Designing a minibinder against L-rhamnose 1-epimerase

The target is a bacterial L-rhamnose 1-epimerase.

Target sequence: MERFAWKATVKEGKLEEYKYRHANIWPEMKQVLKEAGISNYTIWNVGNELFGYFECEKGVAYAEKYQAESPVVDKWNEYMKDVMVMEMDPKTGAQPKMQQVFFLP

Starting binder sequence: NAKRKARRLLRELRRLVKRVGKDAKDDEEYHEAKRIFKDAVIYFSSIADDPKVLKIIEAAYKNVKRRLMKLKKKMKKKKGKKNQ

Backbone model:
């Protein structure tokens, strides 16, 4: 069981729409997350800052690859682009890699 | 015109990702480079008029291109040795 965390930003004035879309998440998107081995998925906010956390029973690398190859995830990302923005490192042009600094079983 | 330049850079990357993927689709470094590219496309699509967009896309372009060119060399060495 591996663990993954991410950061993003909800666009100004779009937090309620962000919540609504997740409350009405597509059945096919839920299925993709299940097949990716993802569980205990939570998303938290403070203001417009978003923090996601999930667990990967098949490992993070498997979950990343499965999602990256999914046309359903591509459609979901296109759907979500008007309410949120990914966190990007201006030096690398990639998402910052979040490090786990504590774990208590 | 920053938006037009960013779109051009992403279009060039898309072509390179496709070309390198023909020989490297099972390579771990290829998948990392492809993921960075796909995230940059999503980022570009989600930001309409942010002056920082070009900086981020230029950084992604350099990062992904460097990784893919390194892979292209690695794959040519493998093919050359195997087919010689």

All structures and binding outcomes here are computed predictions, not measurements.

1. The starting binder is the first template, the best design so far. Its Arg35 grazes the target's Glu64, while Asp39, Ala59 and Ala60 rest on the target's Met86, Thr92 and Gly93, respectively. What is expected of R35H/D39E/A59Q/A60V? Binding is likely much impaired, and the variant cannot be placed reliably. Larger side chains may crowd the target's loop, but no single substitution can be blamed.

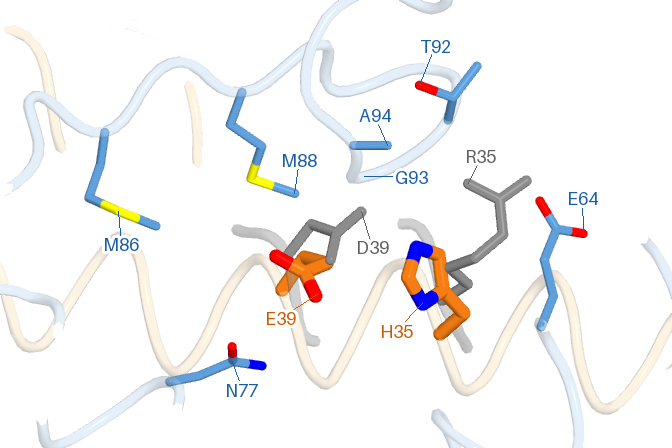
D39E and R35H near the target's Glu64 and Met86, with old side chains gray, new ones orange and target residues blue. Each close-up shows one of several predicted models, with close polar atoms joined by dashes; the text counts only contacts that most of the models share.

2. Ser46, in the binder's second helix, lies against the target's Lys81 and hydrogen-bonds through its backbone to Lys11. Does S46A disrupt association? No, it is predicted to promote it, and the variant becomes the template. The backbone bond survives, though the Lys81 contact lapses. Alanine's stronger preference for a helix may explain the gain.

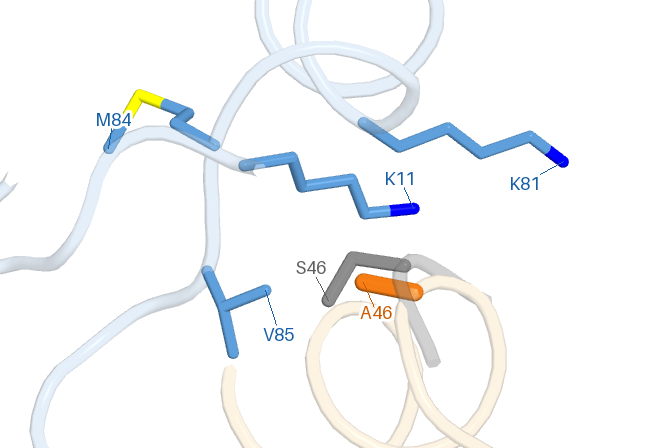
S46A with the target's Lys11, Lys81, Met84 and Val85.

3. Glu28, early in the same helix, only brushes the target's Ala61. How does E28Y change binding? It sharply erodes predicted binding, so the template stays. No dependable arrangement emerges, and such a faint original contact does not explain the loss.

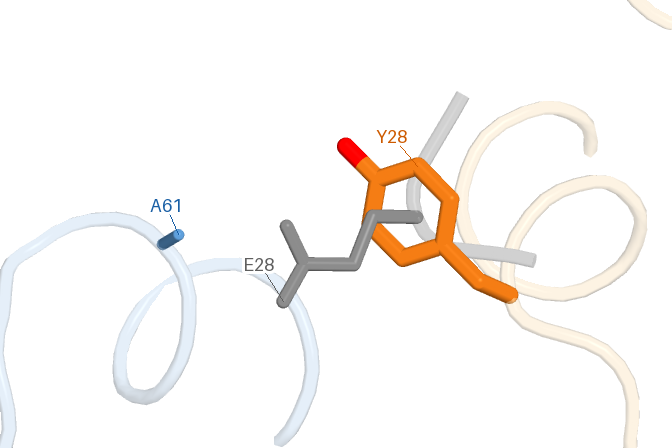
E28Y overlaid on the template's pose, beside the target's Ala61.

4. In the binder's third helix, Ala59 and Ala60 sit against the target's Thr92 and Gly93. Is A59L/A60Y worth making? Probably not: predicted binding falls steeply, and the docking becomes uncertain. Alanines let a helix approach a loop closely, so one or both bulky replacements may hold the surfaces apart.

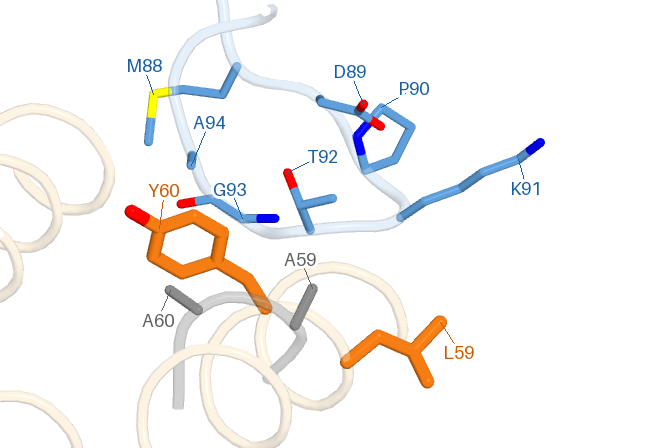
A59L/A60Y overlaid on the template's pose, with the target's loop from Met88 to Ala94.

5. The binder's Glu32 lies near the like-charged target Glu64, with which Arg35 now forms a salt bridge, and Ala59 meets the target's Thr92. Does E32D/R35K/A59E raise, lower or preserve binding? It lowers predicted binding greatly, leaving no trustworthy complex. The first two substitutions conserve charge, so suspicion falls on the added size and charge at 59, though that is not tested alone.

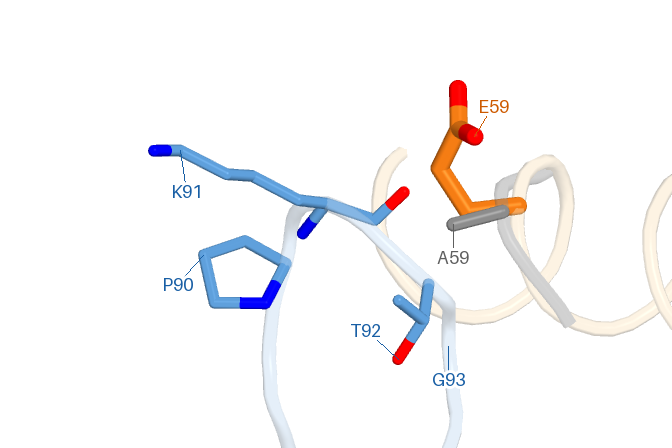
A59E with the target's Pro90, Lys91, Thr92 and Gly93.

6. On the second helix, His31 touches the target's Lys65 and hydrogen-bonds to Glu69, while Ile42 contacts the target's Asn77 and Met86. Does H31A/I42F improve complementarity? Yes, predicted binding improves, and both substitutions enter the template. Ala31 keeps only the Lys65 contact, while Phe42 extends its reach to the target's Lys81. The broad ring plausibly fills this site better, although the pair shares the credit.

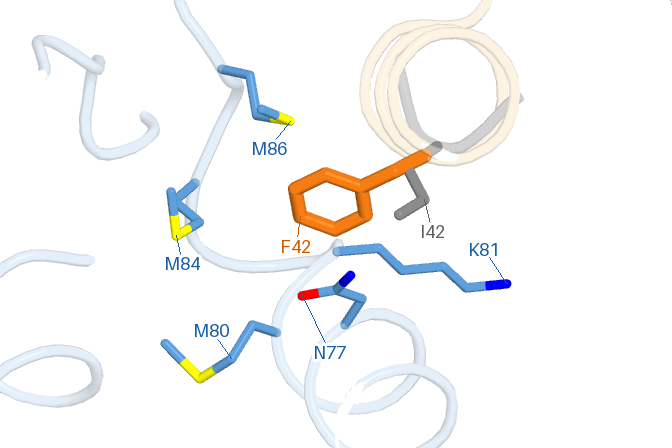
I42F with the target's Asn77, Met80, Lys81, Met84 and Met86.

7. The binder's Phe42 now spans the target's Asn77, Lys81 and Met86. What outcome is expected of F42M? Binding is likely impaired, so phenylalanine stays. Met42 no longer reaches Lys81, and the binder's Ala31 and Ala46 lose contact with the target's Lys65 and Lys81, respectively. This lone substitution suggests that a rigid ring seats the helix better than a flexible hydrophobic chain.

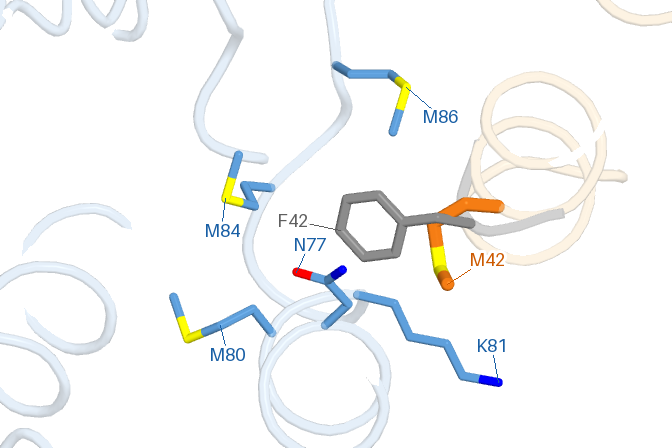
F42M with the target's Asn77, Lys81 and Met86.

8. The binder's Lys25 skims the target's Glu69, and Tyr43 covers the target's Val85 and Met88. Lys38 pairs with the target's Asp74 and bonds to its Ala68 backbone, while Asn63 bonds to its Thr92 backbone. Does K25N/K38R/Y43W/N63E disrupt association? Yes, severely in the prediction, which yields no reliable placement. Several specific contacts are at risk together; glutamate, for example, cannot donate a hydrogen bond as asparagine can.

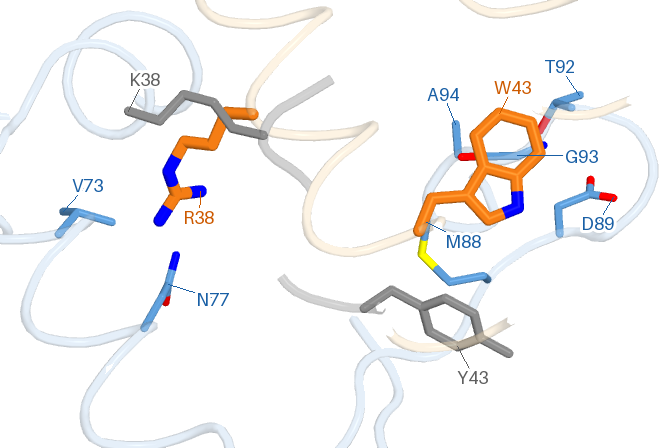
Y43W and K38R overlaid on the template's pose, near the target's Val73, Asn77 and Met88.

9. Lys25, in a binder loop, hardly reaches the target's Glu69, and Glu32 still lies near the target's Glu64. How does K25R/E32K change binding? It leaves predicted binding about as it is, and the template stands. Arg25 only grazes the target's Lys65 and Glu69, Lys32 finds no lasting partner, and Phe42 picks up the target's Met80. The like-charge pairing apparently costs little.

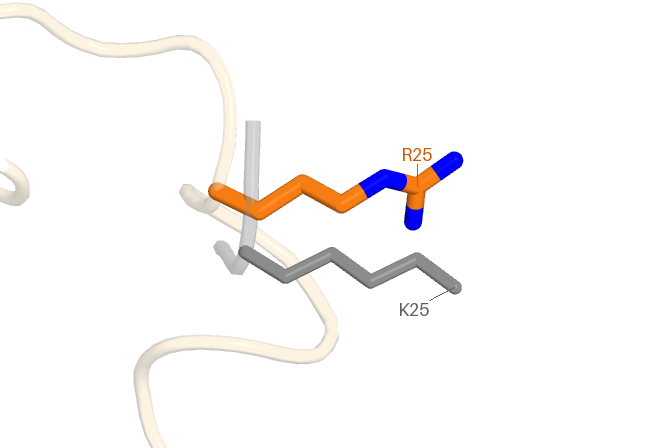
K25R, with no target residue near enough to be drawn.

10. The binder's Asp26 brushes the target's Lys65, while Ile56 lies on the target's Met88 and Pro90, and Ala60 on its Gly93. Is D26E/I56F/A60R worthwhile? Probably not, as a large drop in binding is predicted, with no credible docking. Extra bulk on the third helix may again obstruct the target's loop.

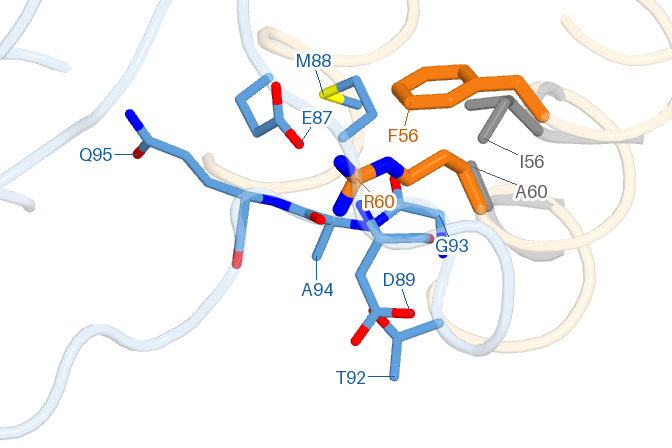
I56F and A60R overlaid on the template's pose, near the target's Met88, Gly93 and Ala94.

11. The binder's Ala46 now nestles against the target's Lys81 and Val85, keeping its backbone bond to Lys11, and Asn63 bonds to the target's Thr92 backbone. Does A46T/N63S raise, lower or preserve binding? It lowers predicted binding sharply, and the complex is unresolved. Branched threonine may fit poorly where alanine outperforms serine, or Ser63 may be too short to bond.

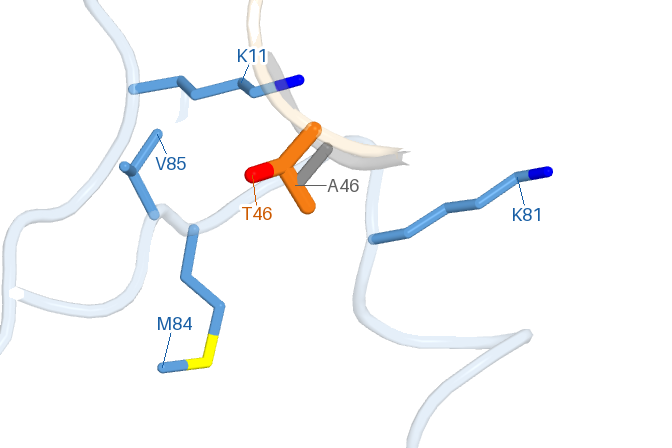
A46T with the target's Lys11, Lys81, Met84 and Val85.

12. The binder's Asp26, Asp39 and Ala60 meet the target's Lys65, Met86 and Gly93, respectively, the first only faintly. Lys38 engages the target's Asp74 and Ala68 backbone. Does D26E/K38Q/D39V/A60D improve complementarity? No, predicted binding worsens greatly, and the binder's position is uncertain. Neutral glutamine cannot form the salt bridge, and Asp60 would put charge against the loop; either might contribute.

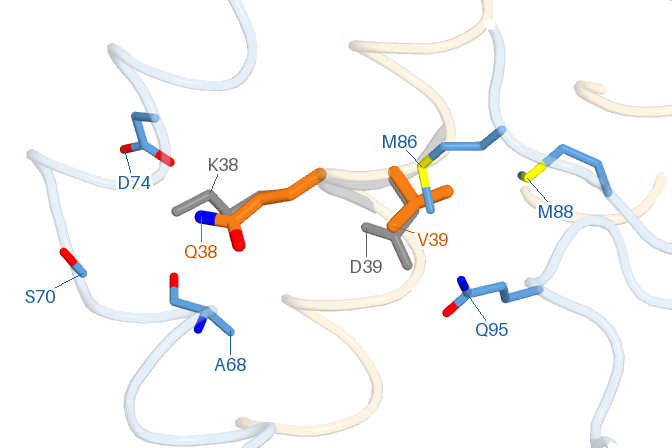
D39V and K38Q overlaid on the template's pose, near the target's Ala68, Asp74 and Met86.

13. Lys34, on the second helix, has no persistent partner on the target. What is expected of K34L? Binding is likely comparable, so the template keeps lysine. Leu34 does settle on the target's Ala68, but this small hydrophobic contact seems insufficient by itself.

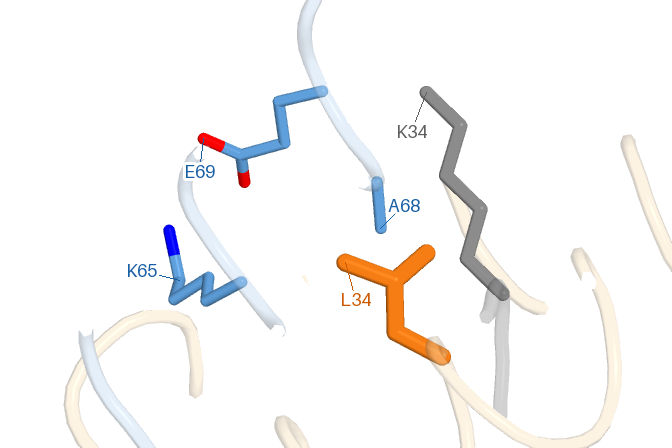
K34L with the target's Lys65, Ala68 and Glu69.

14. Ile36 contacts the target's Ala94; Phe42 its Asn77, Lys81 and Met86; Tyr43 its Val85 and Met88; and Ile56 its Met88 and Pro90. Does I36L/F42M/Y43W/I56V disrupt association? Yes, the predicted loss is large. Leu36 scarcely reaches Ala94, Met42 loses Lys81, Trp43 trades Val85 for Met86, and Val56 keeps its partners. The binder's Ile47 also leaves Val85, though its Lys55 gains Pro90. F42M is unfavorable alone, and the looser packing elsewhere probably adds to the damage.

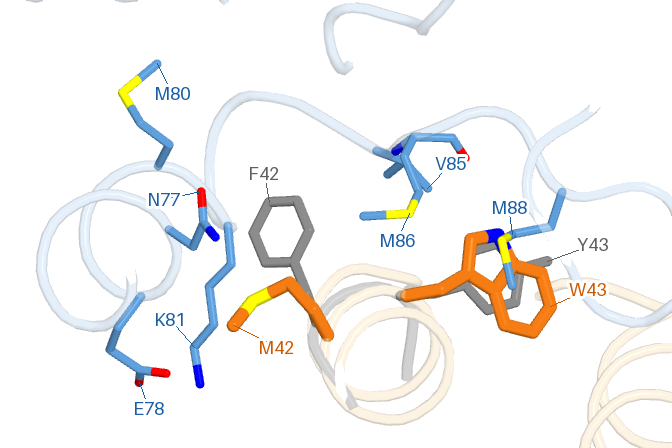
F42M and Y43W near the target's Asn77, Lys81, Val85, Met86 and Met88.

15. The binder's Lys25 is just within reach of the target's Glu69, and Asp39 lies on the target's Met86. How does K25R/D39E change binding? It erodes predicted binding badly, with no convincing complex. Since K25R is tolerated alongside E32K in step 9, D39E is the likelier cause, perhaps because the longer acid fits poorly beside methionine.

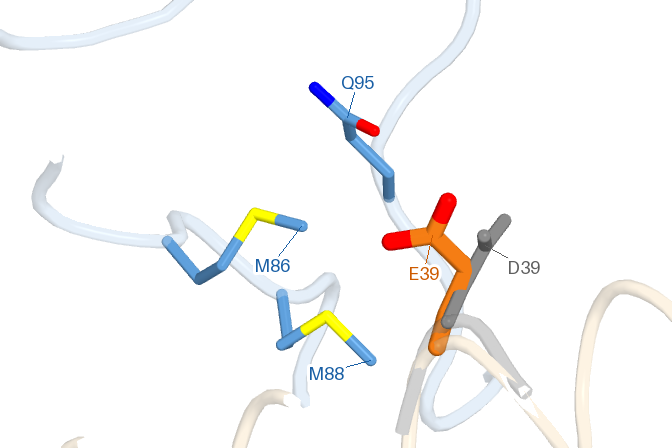
D39E with the target's Met86, Met88 and Gln95.

16. On the third helix, Ile56 covers the target's Met88 and Pro90, and Ala59 its Thr92. Is I56S/A59T worth making? Probably not: predicted binding drops far, and no clear docking remains. Serine would give up hydrophobic packing, while threonine adds a branch where space may be tight.

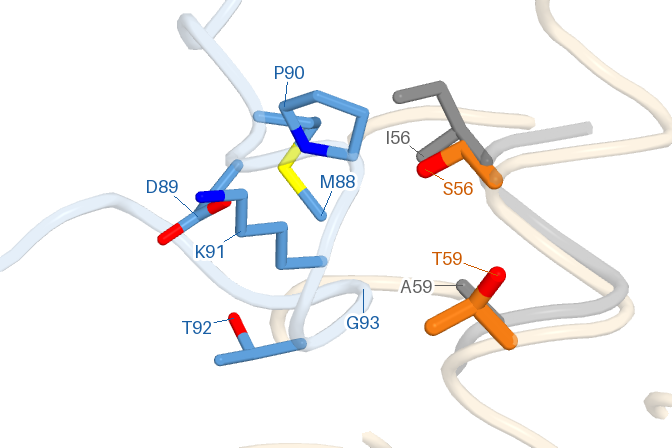
A59T and I56S with the target's loop from Met88 to Gly93.

17. The binder's Glu28 and Lys34 currently lack steady partners, Arg35 forms a salt bridge with the target's Glu64, and Ile47, just past the second helix, touches the target's Val85. Does E28Y/K34L/R35H/I47K raise, lower or preserve binding? It raises predicted binding, giving a new template. Tyr28 lies across the target's Ala61, Tyr62 and Lys65, Leu34 meets Ala68, His35 hydrogen-bonds to Glu64, and Lys47 retains Val85. The binder's Asp39, Phe42 and Lys55 gain the target's Gln95, Met80 and Pro90, respectively, and its Glu32 no longer sits close to Glu64. Broader coverage of the target's helix may explain the gain. Yet E28Y alone fares very poorly on an earlier template and K34L alone is neutral, so context seems to matter.

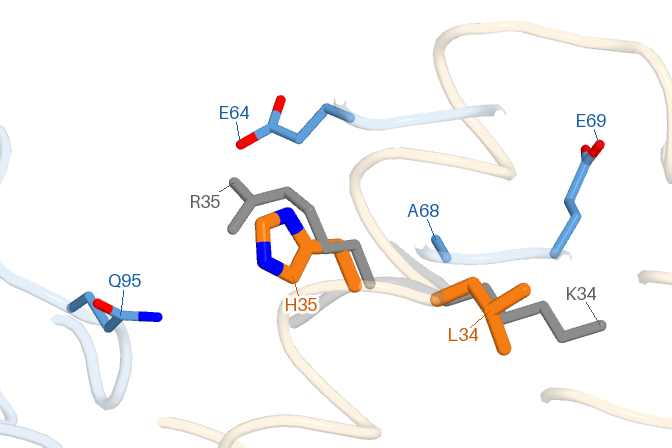
R35H and K34L with the target's Glu64, Ala68, Glu69 and Gln95.

18. The binder's Lys25 grazes the target's Lys65 and Glu69, while Lys55 and Ala59 rest on the target's Pro90 and Thr92. Does K25G/K55Y/A59D improve complementarity? No, predicted binding is far worse, and the variant cannot be placed with confidence. Every variant replacing Ala59 fares this way, suggesting a size limit, although each also carries other substitutions.

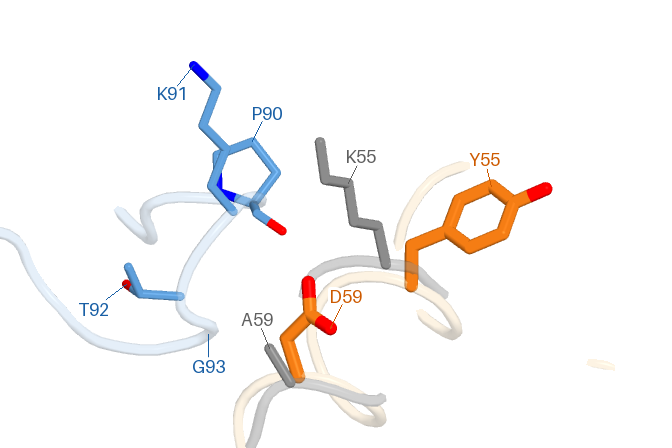
A59D and K55Y with the target's Pro90, Lys91, Thr92 and Gly93.

19. The binder's Ala24 and Tyr30 make no sustained target contact, while Asp39 lies on the target's Met86 and hydrogen-bonds to its Gln95. What is expected of A24V/Y30F/D39N? Binding is likely improved, and all three are kept. Val24 and Phe30 still lack target partners, and Asn39 keeps Met86 but loses the Gln95 bond. The binder's Asp26 gains a salt bridge to the target's Lys65, and Lys38 packs against the target's Asp74. A neutral residue of aspartate's size may suit Met86 better, though the other substitutions could act through the binder's fold.

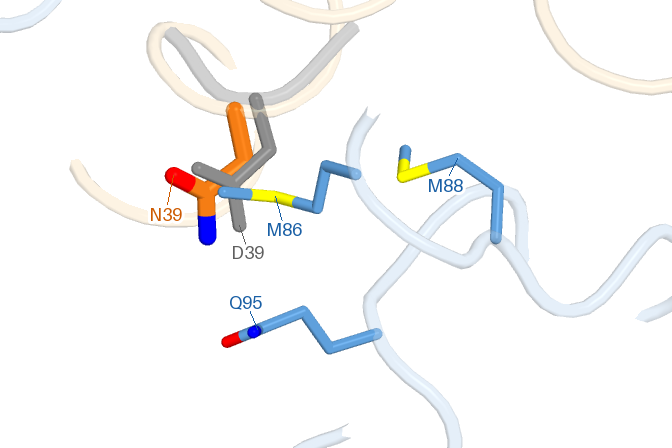
D39N with the target's Met86, Met88 and Gln95.

Step 19 gives the best design overall, with a confidently modelled interface and predicted binding far better than the start's. It carries A24V/E28Y/Y30F/H31A/K34L/R35H/D39N/I42F/S46A/I47K.

Final binder sequence: NAKRKARRLLRELRRLVKRVGKDVKDDYEFAEALHIFKNAVFYFSAKADDPKVLKIIEAAYKNVKRRLMKLKKKMKKKKGKKNQ

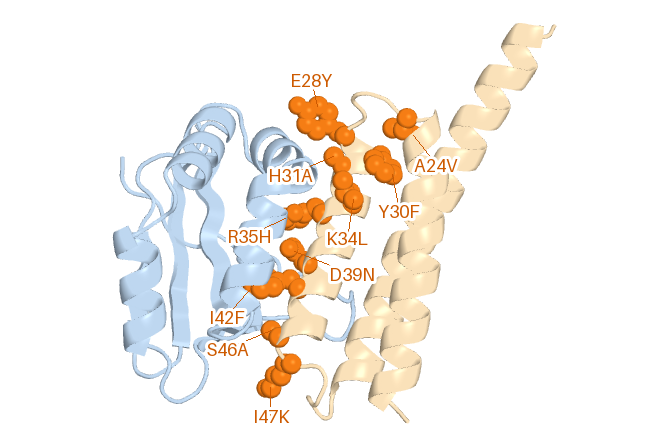
The final complex, with the target pale blue, the binder pale orange and side chains that differ from the start as orange spheres.

The predictions favor a binder whose second helix carries most of the interface. The best-supported choices are phenylalanine at 42, against the target's Asn77, Met80, Lys81, Met84 and Met86, and alanine at 46, beside the target's Lys81 and Val85 and backbone-bonded to its Lys11. They also favor retaining Tyr43 over the target's Val85 and Met88, and Lys38 for the target's Asp74 and Ala68 backbone. Position 39 appears to suit a short polar side chain.

Along the target's helix from Ala61 to Ala68, the favored binder residues are aromatic Tyr28, small Ala31, hydrophobic Leu34 and polar His35, with Asp26 opposite the target's Lys65. These are supported only in combination. Against the target's loop from Met88 to Ala94, the predictions favor hydrophobic Ile36 and Ile56, alanines at 59 and 60, and Asn63 for its hydrogen bond to the target's backbone.

They argue against methionine at 42 and, less certainly because those substitutions come in groups, against anything larger than alanine at 46, 59 or 60, glutamate or valine at 39, tryptophan at 43, and replacing Lys38, Ile56 or Asn63.